Q: The target is a putative restriction endonuclease domain-containing protein from Cyanobacteriota: MVVTVNNSLTLREFLQLPETKPRKEFIDGQIIPKPMPQGKHSTIQGDLVPAINASLKPQRIARAYPELRCTFGSRSLVPDVSVFLWENIPRDADGKVLNNFAIAPDWLIEILSPDQNQTKSVISYQLSVISYQLSDVSFKLKLF

The starting binder is a nanobody, numbered sequentially along its chain: EVQLVESGGGLVQAGGSLRLSCVASGIILSYSINAWYRQPPGNERDWVATIFVSKTKEADSVKGRFTVSRDNAKNTLYLQMNSLEPEDTATYYCWDMLNNIWGQGTLVTVSS

Computed backbone of the complex, before any changes:
């Protein structure tokens, strides 16, 4: 489902709006609300993040984050899971991770619930999308 | 059918080299995190090397001697093992994280 707010919003203006529930994304001038997650979606997300981190974090290859706002180009997305190569994680001068990620994730995962088979697909991403299905839930995987 | 099939193991003299292969069918390796693990006789399975996107990392015990790589066109994961030592004797397994699937393993025996 697409909810259109006023035309003429810029990315900067969008980022000044308060965060909402459900979360909202900004794509090509459009504000797109995300559906609220349900049990199957949350189960897969909750299992996937620690599985990725168990594989990549101890060796400092990459790190996975749930529900992190990522702002890059003219977009601001909140992927279900985002994965960043270790060297791409934004940090301050003290090596502490920043709150704001203004960089595209290296791996972006969207979990699609069968209960959410609405017309979200009209949103055009200019990046490759790889879908993976596990049981009754589909994944969209993007490689940057 | 989804499976991973390792090959290339065998008996080799210390200081020698082997190249292990893991061919995947029913899945695409490059969409996932892939790794090699090994299980020495009577011991637990140990992490050897991981490949994710363009990044590789090898365990300290094999660093500089073993190299993990992937040929996406052949859907095949490789482990190049050089300067082999008797302590490298183990059954080597490939693993795909996204599908949580393991191969059957290939035995490597390094003699003194």
């Amino acid at each position: 489902m697409v909810v259109t707010v006023n035309n003429s919003l810029t990315l900067r203006e969008f980022l000044q709006l308060p965060e909402t529930k459900p979360r909202k994304e900004f794509i090509d001038g459009q504000i797109i609300p995300k559906p609220m997650p349900q049990g199957k979606h949350s189960t897969i997300q909750g299992d996937l993040v620690p599985a990725i981190n168990a594989s990549l974090k101890p060796q400092r290859i990459a790190r996975a984050y749930p529900e992190l706002r990522c702002t890059f180009g003219s977009r601001s997305l909140v992927p279900d899971v985002s994965v960043f190569l270790w060297e791409n994680i934004p940090r301050d001068a003290d090596g502490k991770v920043l709150n704001n990620f203004a960089i595209a994730p290296d791996w972006l995962i969207e979990i699609l619930s069968p209960d959410q088979n609405q017309t979200k697909s009209v949103i055009s991403y200019q990046l490759s999308v790889i879908s993976y299905q596990l049981s009754d839930v589909s994944f969209k995987l993007k490689l940057f | 059918e989804v499976q991973l099939v390792e090959s290339g193991g065998g008996l080799v003299q210390a200081g020698g080299s082997l190249r292990l292969s893991c061919v995947a069918s029913g899945i695409i390796l490059s969409y996932s995190i892939n790794a090699w693990y090994r299980q020495p006789p009577g011991n637990e399975r140990d992490w050897v090397a991981t490949i994710f996107v363009s990044k590789t990392k090898e365990a300290d015990s094999v660093k500089g001697r073993f190299t993990v790589s992937r040929d996406n066109a052949k859907n095949t994961l490789y482990l190049q093992m050089n300067s082999l030592e008797p302590e490298d004797t183990a059954t080597y397994y490939c693993w795909d994280m996204l599908n949580n699937i393991w191969g059957q393993g290939t035995l490597v025996t390094v003699s003194s």

How does it sit?

A: All structures and outcomes here are computed predictions, untested by experiment. Binder I33 in CDR1 and F52 in CDR2 cover a hydrophobic patch around target L56 and W107, while CDR3 reaches target I52 and Y132. This is our first template, meaning the best design so far.

Q: Trial 1 is I33D+K55V. I33 touches target I52, S55, L56 and W107; K55 forms a salt bridge with target E87. Is it an upgrade?

A: No, a large predicted downgrade. No reliable pose emerges, plausibly because a charge enters the hydrophobic patch while a salt bridge disappears.

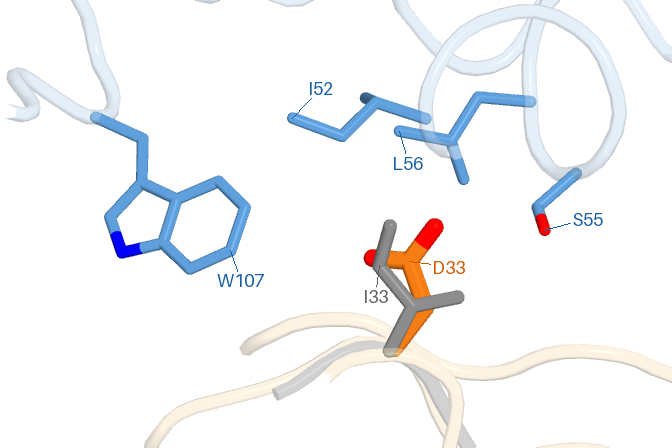
I33D overlaid on the template's pose, with the old side chain gray, the new orange, and target I52, S55, L56 and W107 blue. Each close-up shows one of several predicted models, with close polar atoms joined by dashes; the description keeps to bonds found in a majority of the models.

Q: K57 touches target Q59 and I61, and M97 target A51 and I52. Will K57D+M97E bind worse?

A: Yes, far worse in the prediction, with no convincing placement. Both acids probably pay for shedding water beside nonpolar side chains.

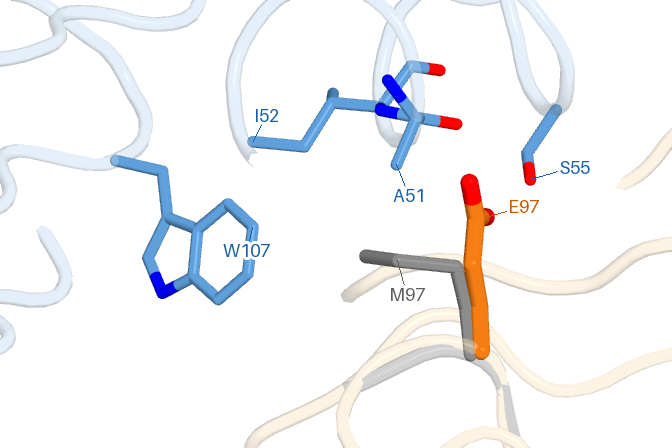
M97E overlaid near target A51, I52, S55 and W107.

Q: I'm considering ordering K55R+M97L. K55 meets target L85 and E87, and M97 target A51 and I52. Better or worse?

A: Better; predicted binding improves, making this the template. R55 keeps the salt bridge, L97 touches target I52, and binder Y31 gains backbone hydrogen bonds to target W107 and S124. Both mutations preserve their chemistry and may refine the fit.

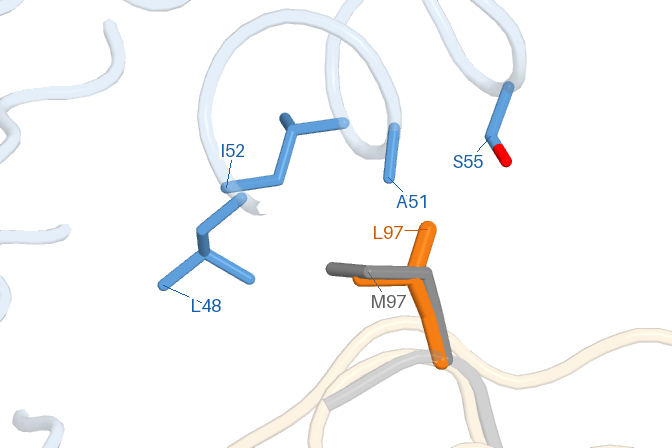
M97L overlaid near target L48, A51, I52 and S55.

Q: Besides those Y31 bonds, I33 touches target I52, L56 and W107, and V53 target Q126. Is Y31L+I33V+V53K an upgrade?

A: Yes, a predicted upgrade, and the new template. In a shifted pose, L31 meets target I130 and L141, and V33 keeps target L56. K53 forms a salt bridge with target D106 and bonds to the backbone of target D106 and F144. Hydrophobic packing and charge pairing may both contribute.

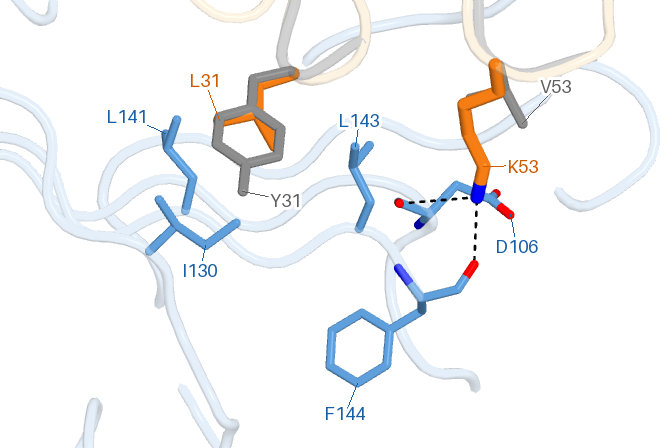
Y31L+V53K overlaid near target D106, I130, L141, L143 and F144.

Q: F52 spans the hydrophobic patch, R55 pairs with target E87, and L98 touches target Y132. Will F52I+R55Y+L98P bind worse?

A: Yes, predicted binding is far worse. The binder shifts, its I52 retains only target W107, Y55 lacks the salt bridge, and P98 finds no lasting partner. These losses probably add up.

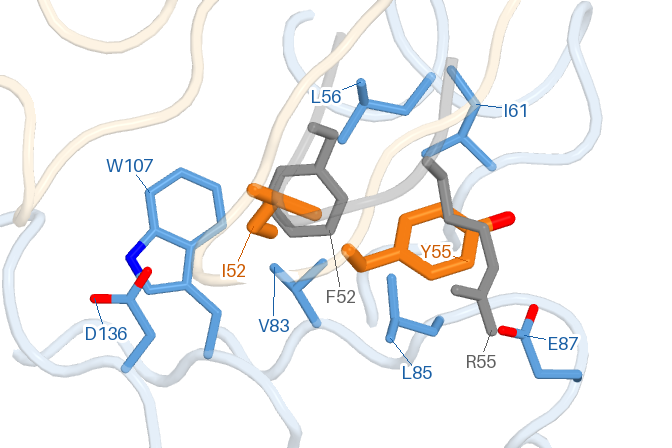
F52I+R55Y near target L56, L85, E87 and W107.

Q: R55 meets target L85 and E87, and L97 target I52. Should I order R55L+L97M?

A: No; predicted binding drops sharply. M97 reaches target I52, L56 and W107, but the pose moves and L55 keeps only target L85. The missing salt bridge is a likely contributor.

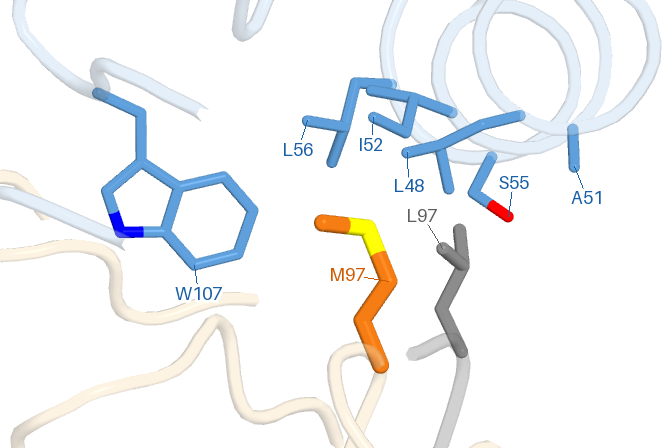
L97M near target I52, L56 and W107.

Q: K53 holds target D106, L143 and F144, while L97 rests against target I52. Is K53I+L97N an upgrade?

A: No, a large predicted downgrade. The binder moves, and I53 merely rests against target D106. N97 hydrogen-bonds to target A51 and S55, apparently too little to replace the lost charge pairing and packing.

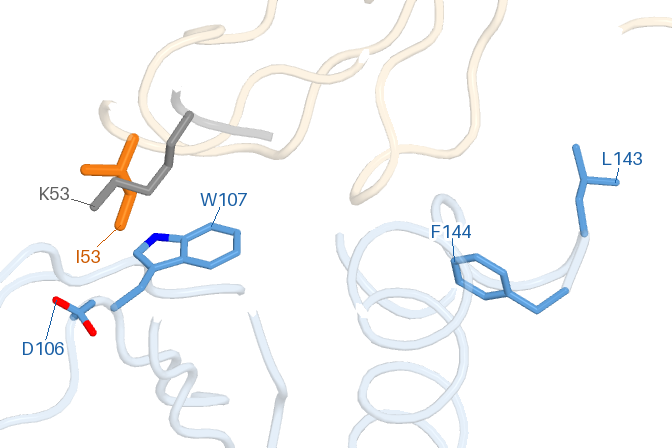
K53I near target D106, W107, L143 and F144.

Q: I27 grazes target Y132, S32 grazes target W107, and R55 pairs with target E87. Will I27V+S32P+R55L bind worse?

A: Yes, far worse as modelled. V27 loses touch, P32 still grazes, and the shifted binder lacks both salt bridges. That loss probably matters, and proline may also strain CDR1.

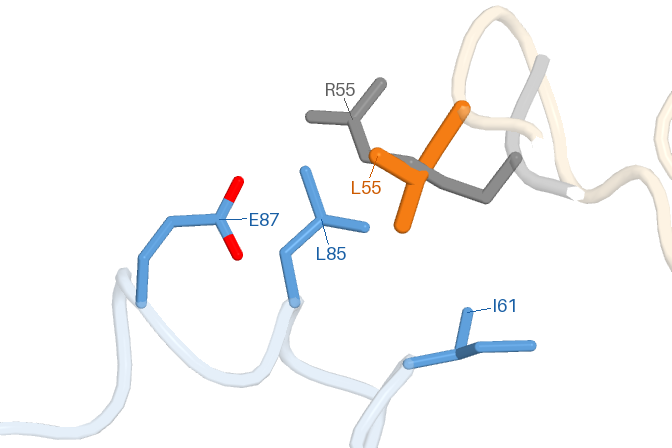
R55L near target I61, L85 and E87.

Q: T50 touches target I61, and R55 target L85 and E87. If I order T50D+R55E, should I expect better or worse?

A: Far worse predicted binding, without a dependable pose. E55 likely repels target E87, while D50 puts charge against a hydrophobic side chain.

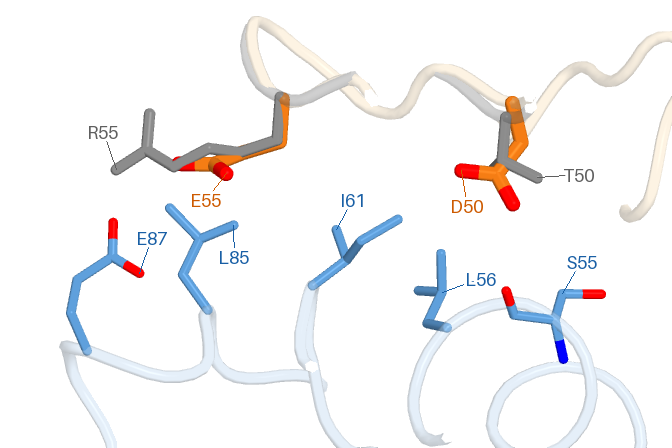
T50D+R55E overlaid near target I61, L85 and E87.

Q: K53G+L97F replaces the partners of target D106 and I52. Is it an upgrade?

A: No, a large predicted downgrade. F97 reaches target I52, S55 and W107 in an altered pose, but G53 makes no stable contact. Extra bulk seemingly cannot make up for lysine's bonds.

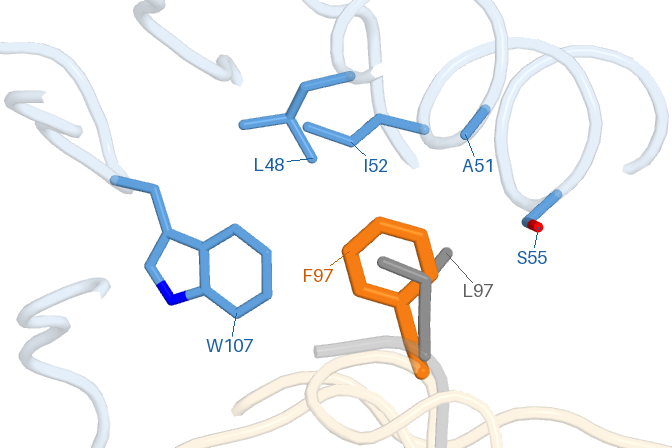
L97F near target I52, S55 and W107.

Q: V33 touches target L56, and T50 target I61. Will V33P+T50Q bind worse?

A: Yes, far worse by prediction. Yet both contacts survive, P33 adds target W107, and Q50 hydrogen-bonds to target S55. The contacts don't explain this result.

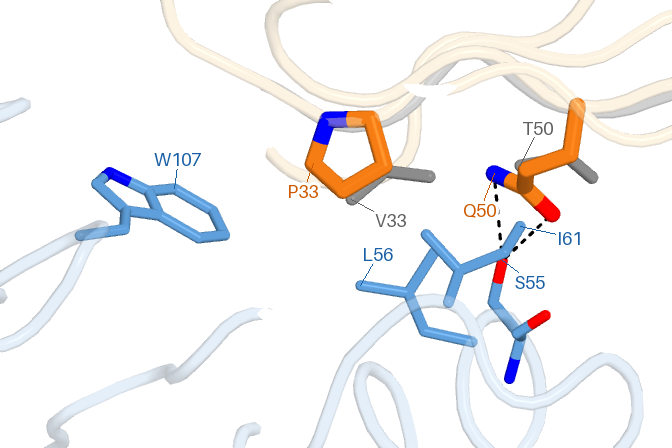
V33P+T50Q near target S55, L56, I61 and W107.

Q: L31 lies against target I130 and L141, and F52 covers the central patch. Is L31Y+F52V worth ordering?

A: No; expected binding falls steeply. The pose changes, Y31 makes a backbone hydrogen bond to target W107, and V52 keeps only target L85. Valine is probably too small for the patch.

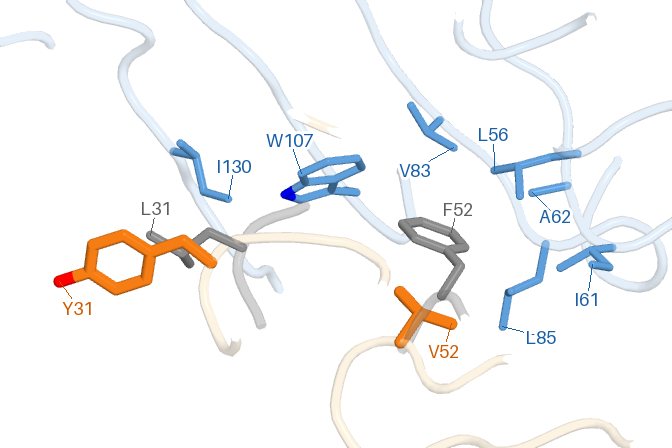
L31Y+F52V near target L56, L85, W107 and I130.

Q: L98 touches target Y132, and N99 hydrogen-bonds to it. Is L98M+N99M an upgrade?

A: No, more of a predicted sidegrade, so the template stays. M98 reaches target L48, W107 and Y132, while M99 only brushes target Y132. Added packing may offset the lost bond.

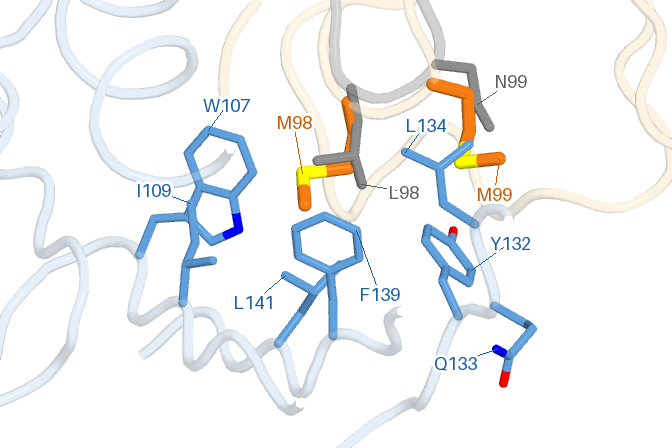
L98M+N99M near target W107, Y132 and L134.

Q: L31 touches target I130 and L141, and L97 target I52. Will L31I+L97N bind worse?

A: Yes, predicted binding is far worse, and no trustworthy pose appears. Asparagine probably suits the hydrophobic helix face poorly, though isoleucine's branching could also matter.

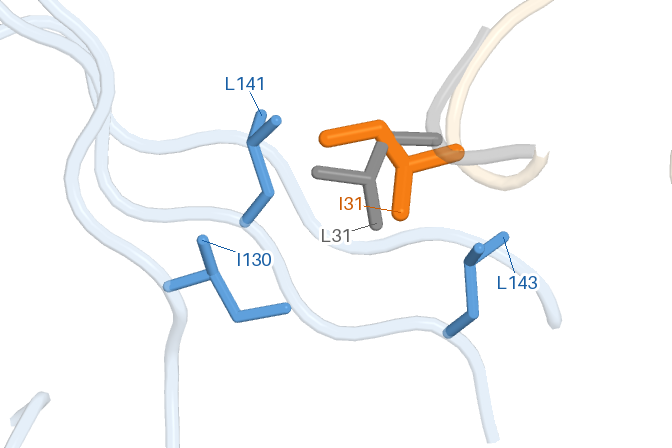
L31I overlaid near target I130, L141 and L143.

Q: I'm weighing an order of L31P+L98N, replacing the leucines against target I130, L141 and Y132. Better or worse?

A: Worse; modelled binding drops greatly. P31 moves to target W107, N98 makes only glancing contacts, and binder K53 loses its salt bridge. The leucines may help hold the pose.

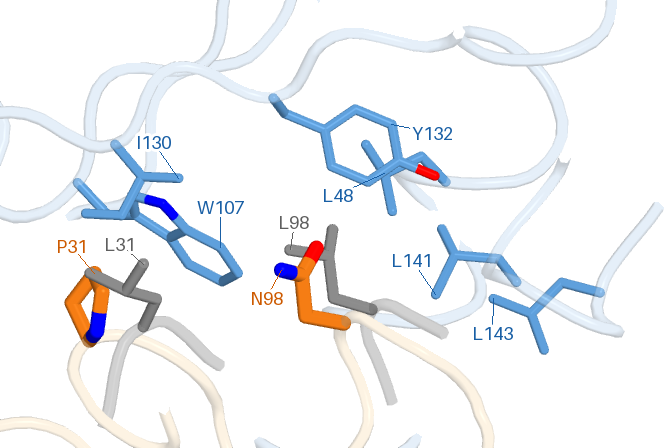
L31P+L98N near target W107, I130, Y132 and L141.

Q: F52 fills the patch around target L56 and W107, K53 pairs with target D106, and L97 touches target I52. Is F52L+K53P+L97F an upgrade?

A: No, a large predicted downgrade. In a displaced pose, L52 and P53 touch only target W107, and both salt bridges disappear. F97 spreads over target A51, I52, S55, W107 and F144, but that probably cannot compensate for the disruption of CDR2.

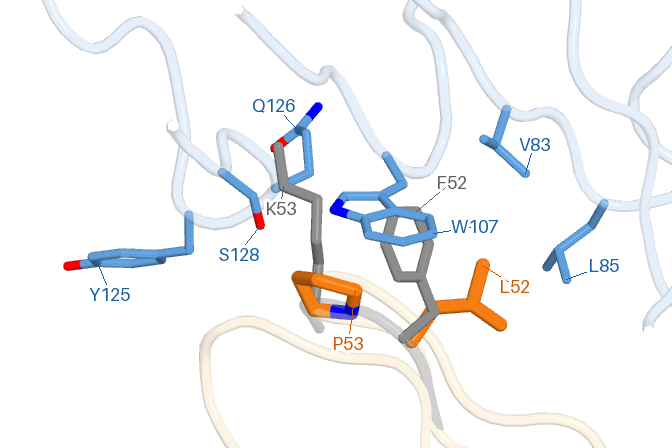
F52L+K53P overlaid near target V83, L85, W107 and Q126.

Q: W95 rests on target S55, and L97 on target I52. Will W95T+L97D bind worse?

A: Yes, predicted binding is worse. T95 has no lasting contact, D97 hydrogen-bonds to target S55, and binder K53's salt bridge goes. The new bond probably repays only part of what is lost.

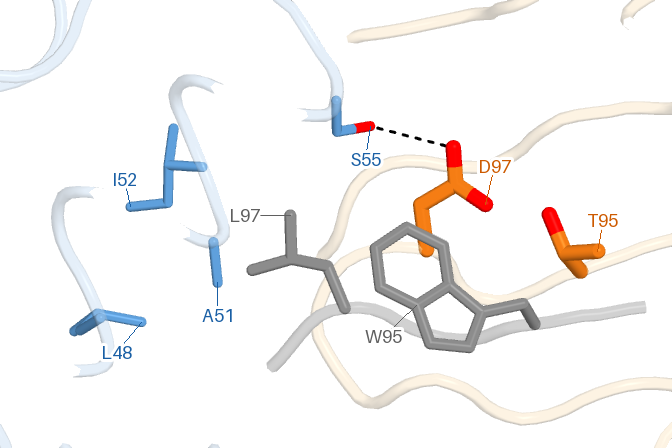
W95T+L97D near target L48, A51, I52 and S55.

Q: I27 only brushes target Y132, while N99 lies against it and hydrogen-bonds to it. If I order I27A+N99A, should I expect better or worse?

A: Better; predicted binding improves, and this becomes the template. A27 grazes target Y132 and L134, and A99 rests against target L134. Binder I28 now meets target Y132 with a backbone hydrogen bond, and binder V33 gains target W107. The smaller side chains may let their neighbours settle closer, though neither mutation can be credited alone.

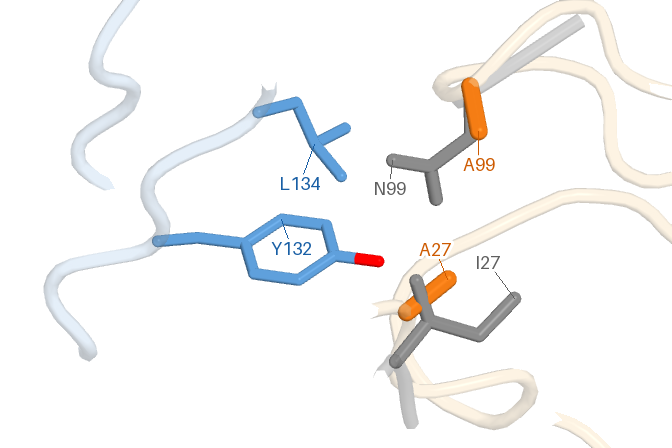
I27A+N99A near target Y132 and L134.

Q: Which design is best overall?

A: This latest template, predicted to bind far better than the start, with a confidently modelled interface. It carries I27A+Y31L+I33V+V53K+K55R+M97L+N99A: EVQLVESGGGLVQAGGSLRLSCVASGAILSLSVNAWYRQPPGNERDWVATIFKSRTKEADSVKGRFTVSRDNAKNTLYLQMNSLEPEDTATYYCWDLLANIWGQGTLVTVSS

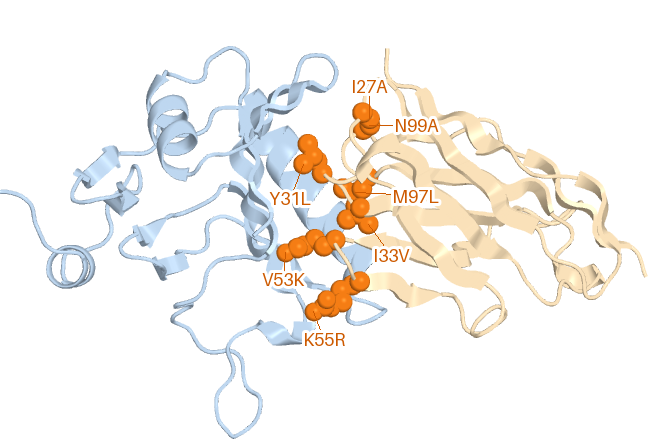
The whole final complex, with the target pale blue, the binder pale orange, and side chains that differ from the start as orange spheres.

Q: What does this target want from a binder?

A: The predictions favor a hydrophobic core with positive charges beside it. Since mutations always come in groups here, each position's role is an inference. Binder F52 spreads its aromatic ring across target L56, I61, A62, V83, L85 and W107, supported by binder V33 and T50. Leucines suit binder positions 31, 97 and 98, which face target I130, I52 and Y132 respectively, and methionine seems tolerable at 98. Binder K53 and R55 pair with target D106 and E87. At the edge, near target Y132 and L134, small side chains at binder positions 27 and 99 are favored together.

The predictions argue against shrinking binder F52, removing either positive charge, placing acids at binder positions 33, 50 or 97, and putting proline into the contacting loops. Extra contacts from a single residue are a poor guide: variants with bulkier or polar replacements for binder L97 often gain some, yet fare worse as the rest of the interface loses its hold.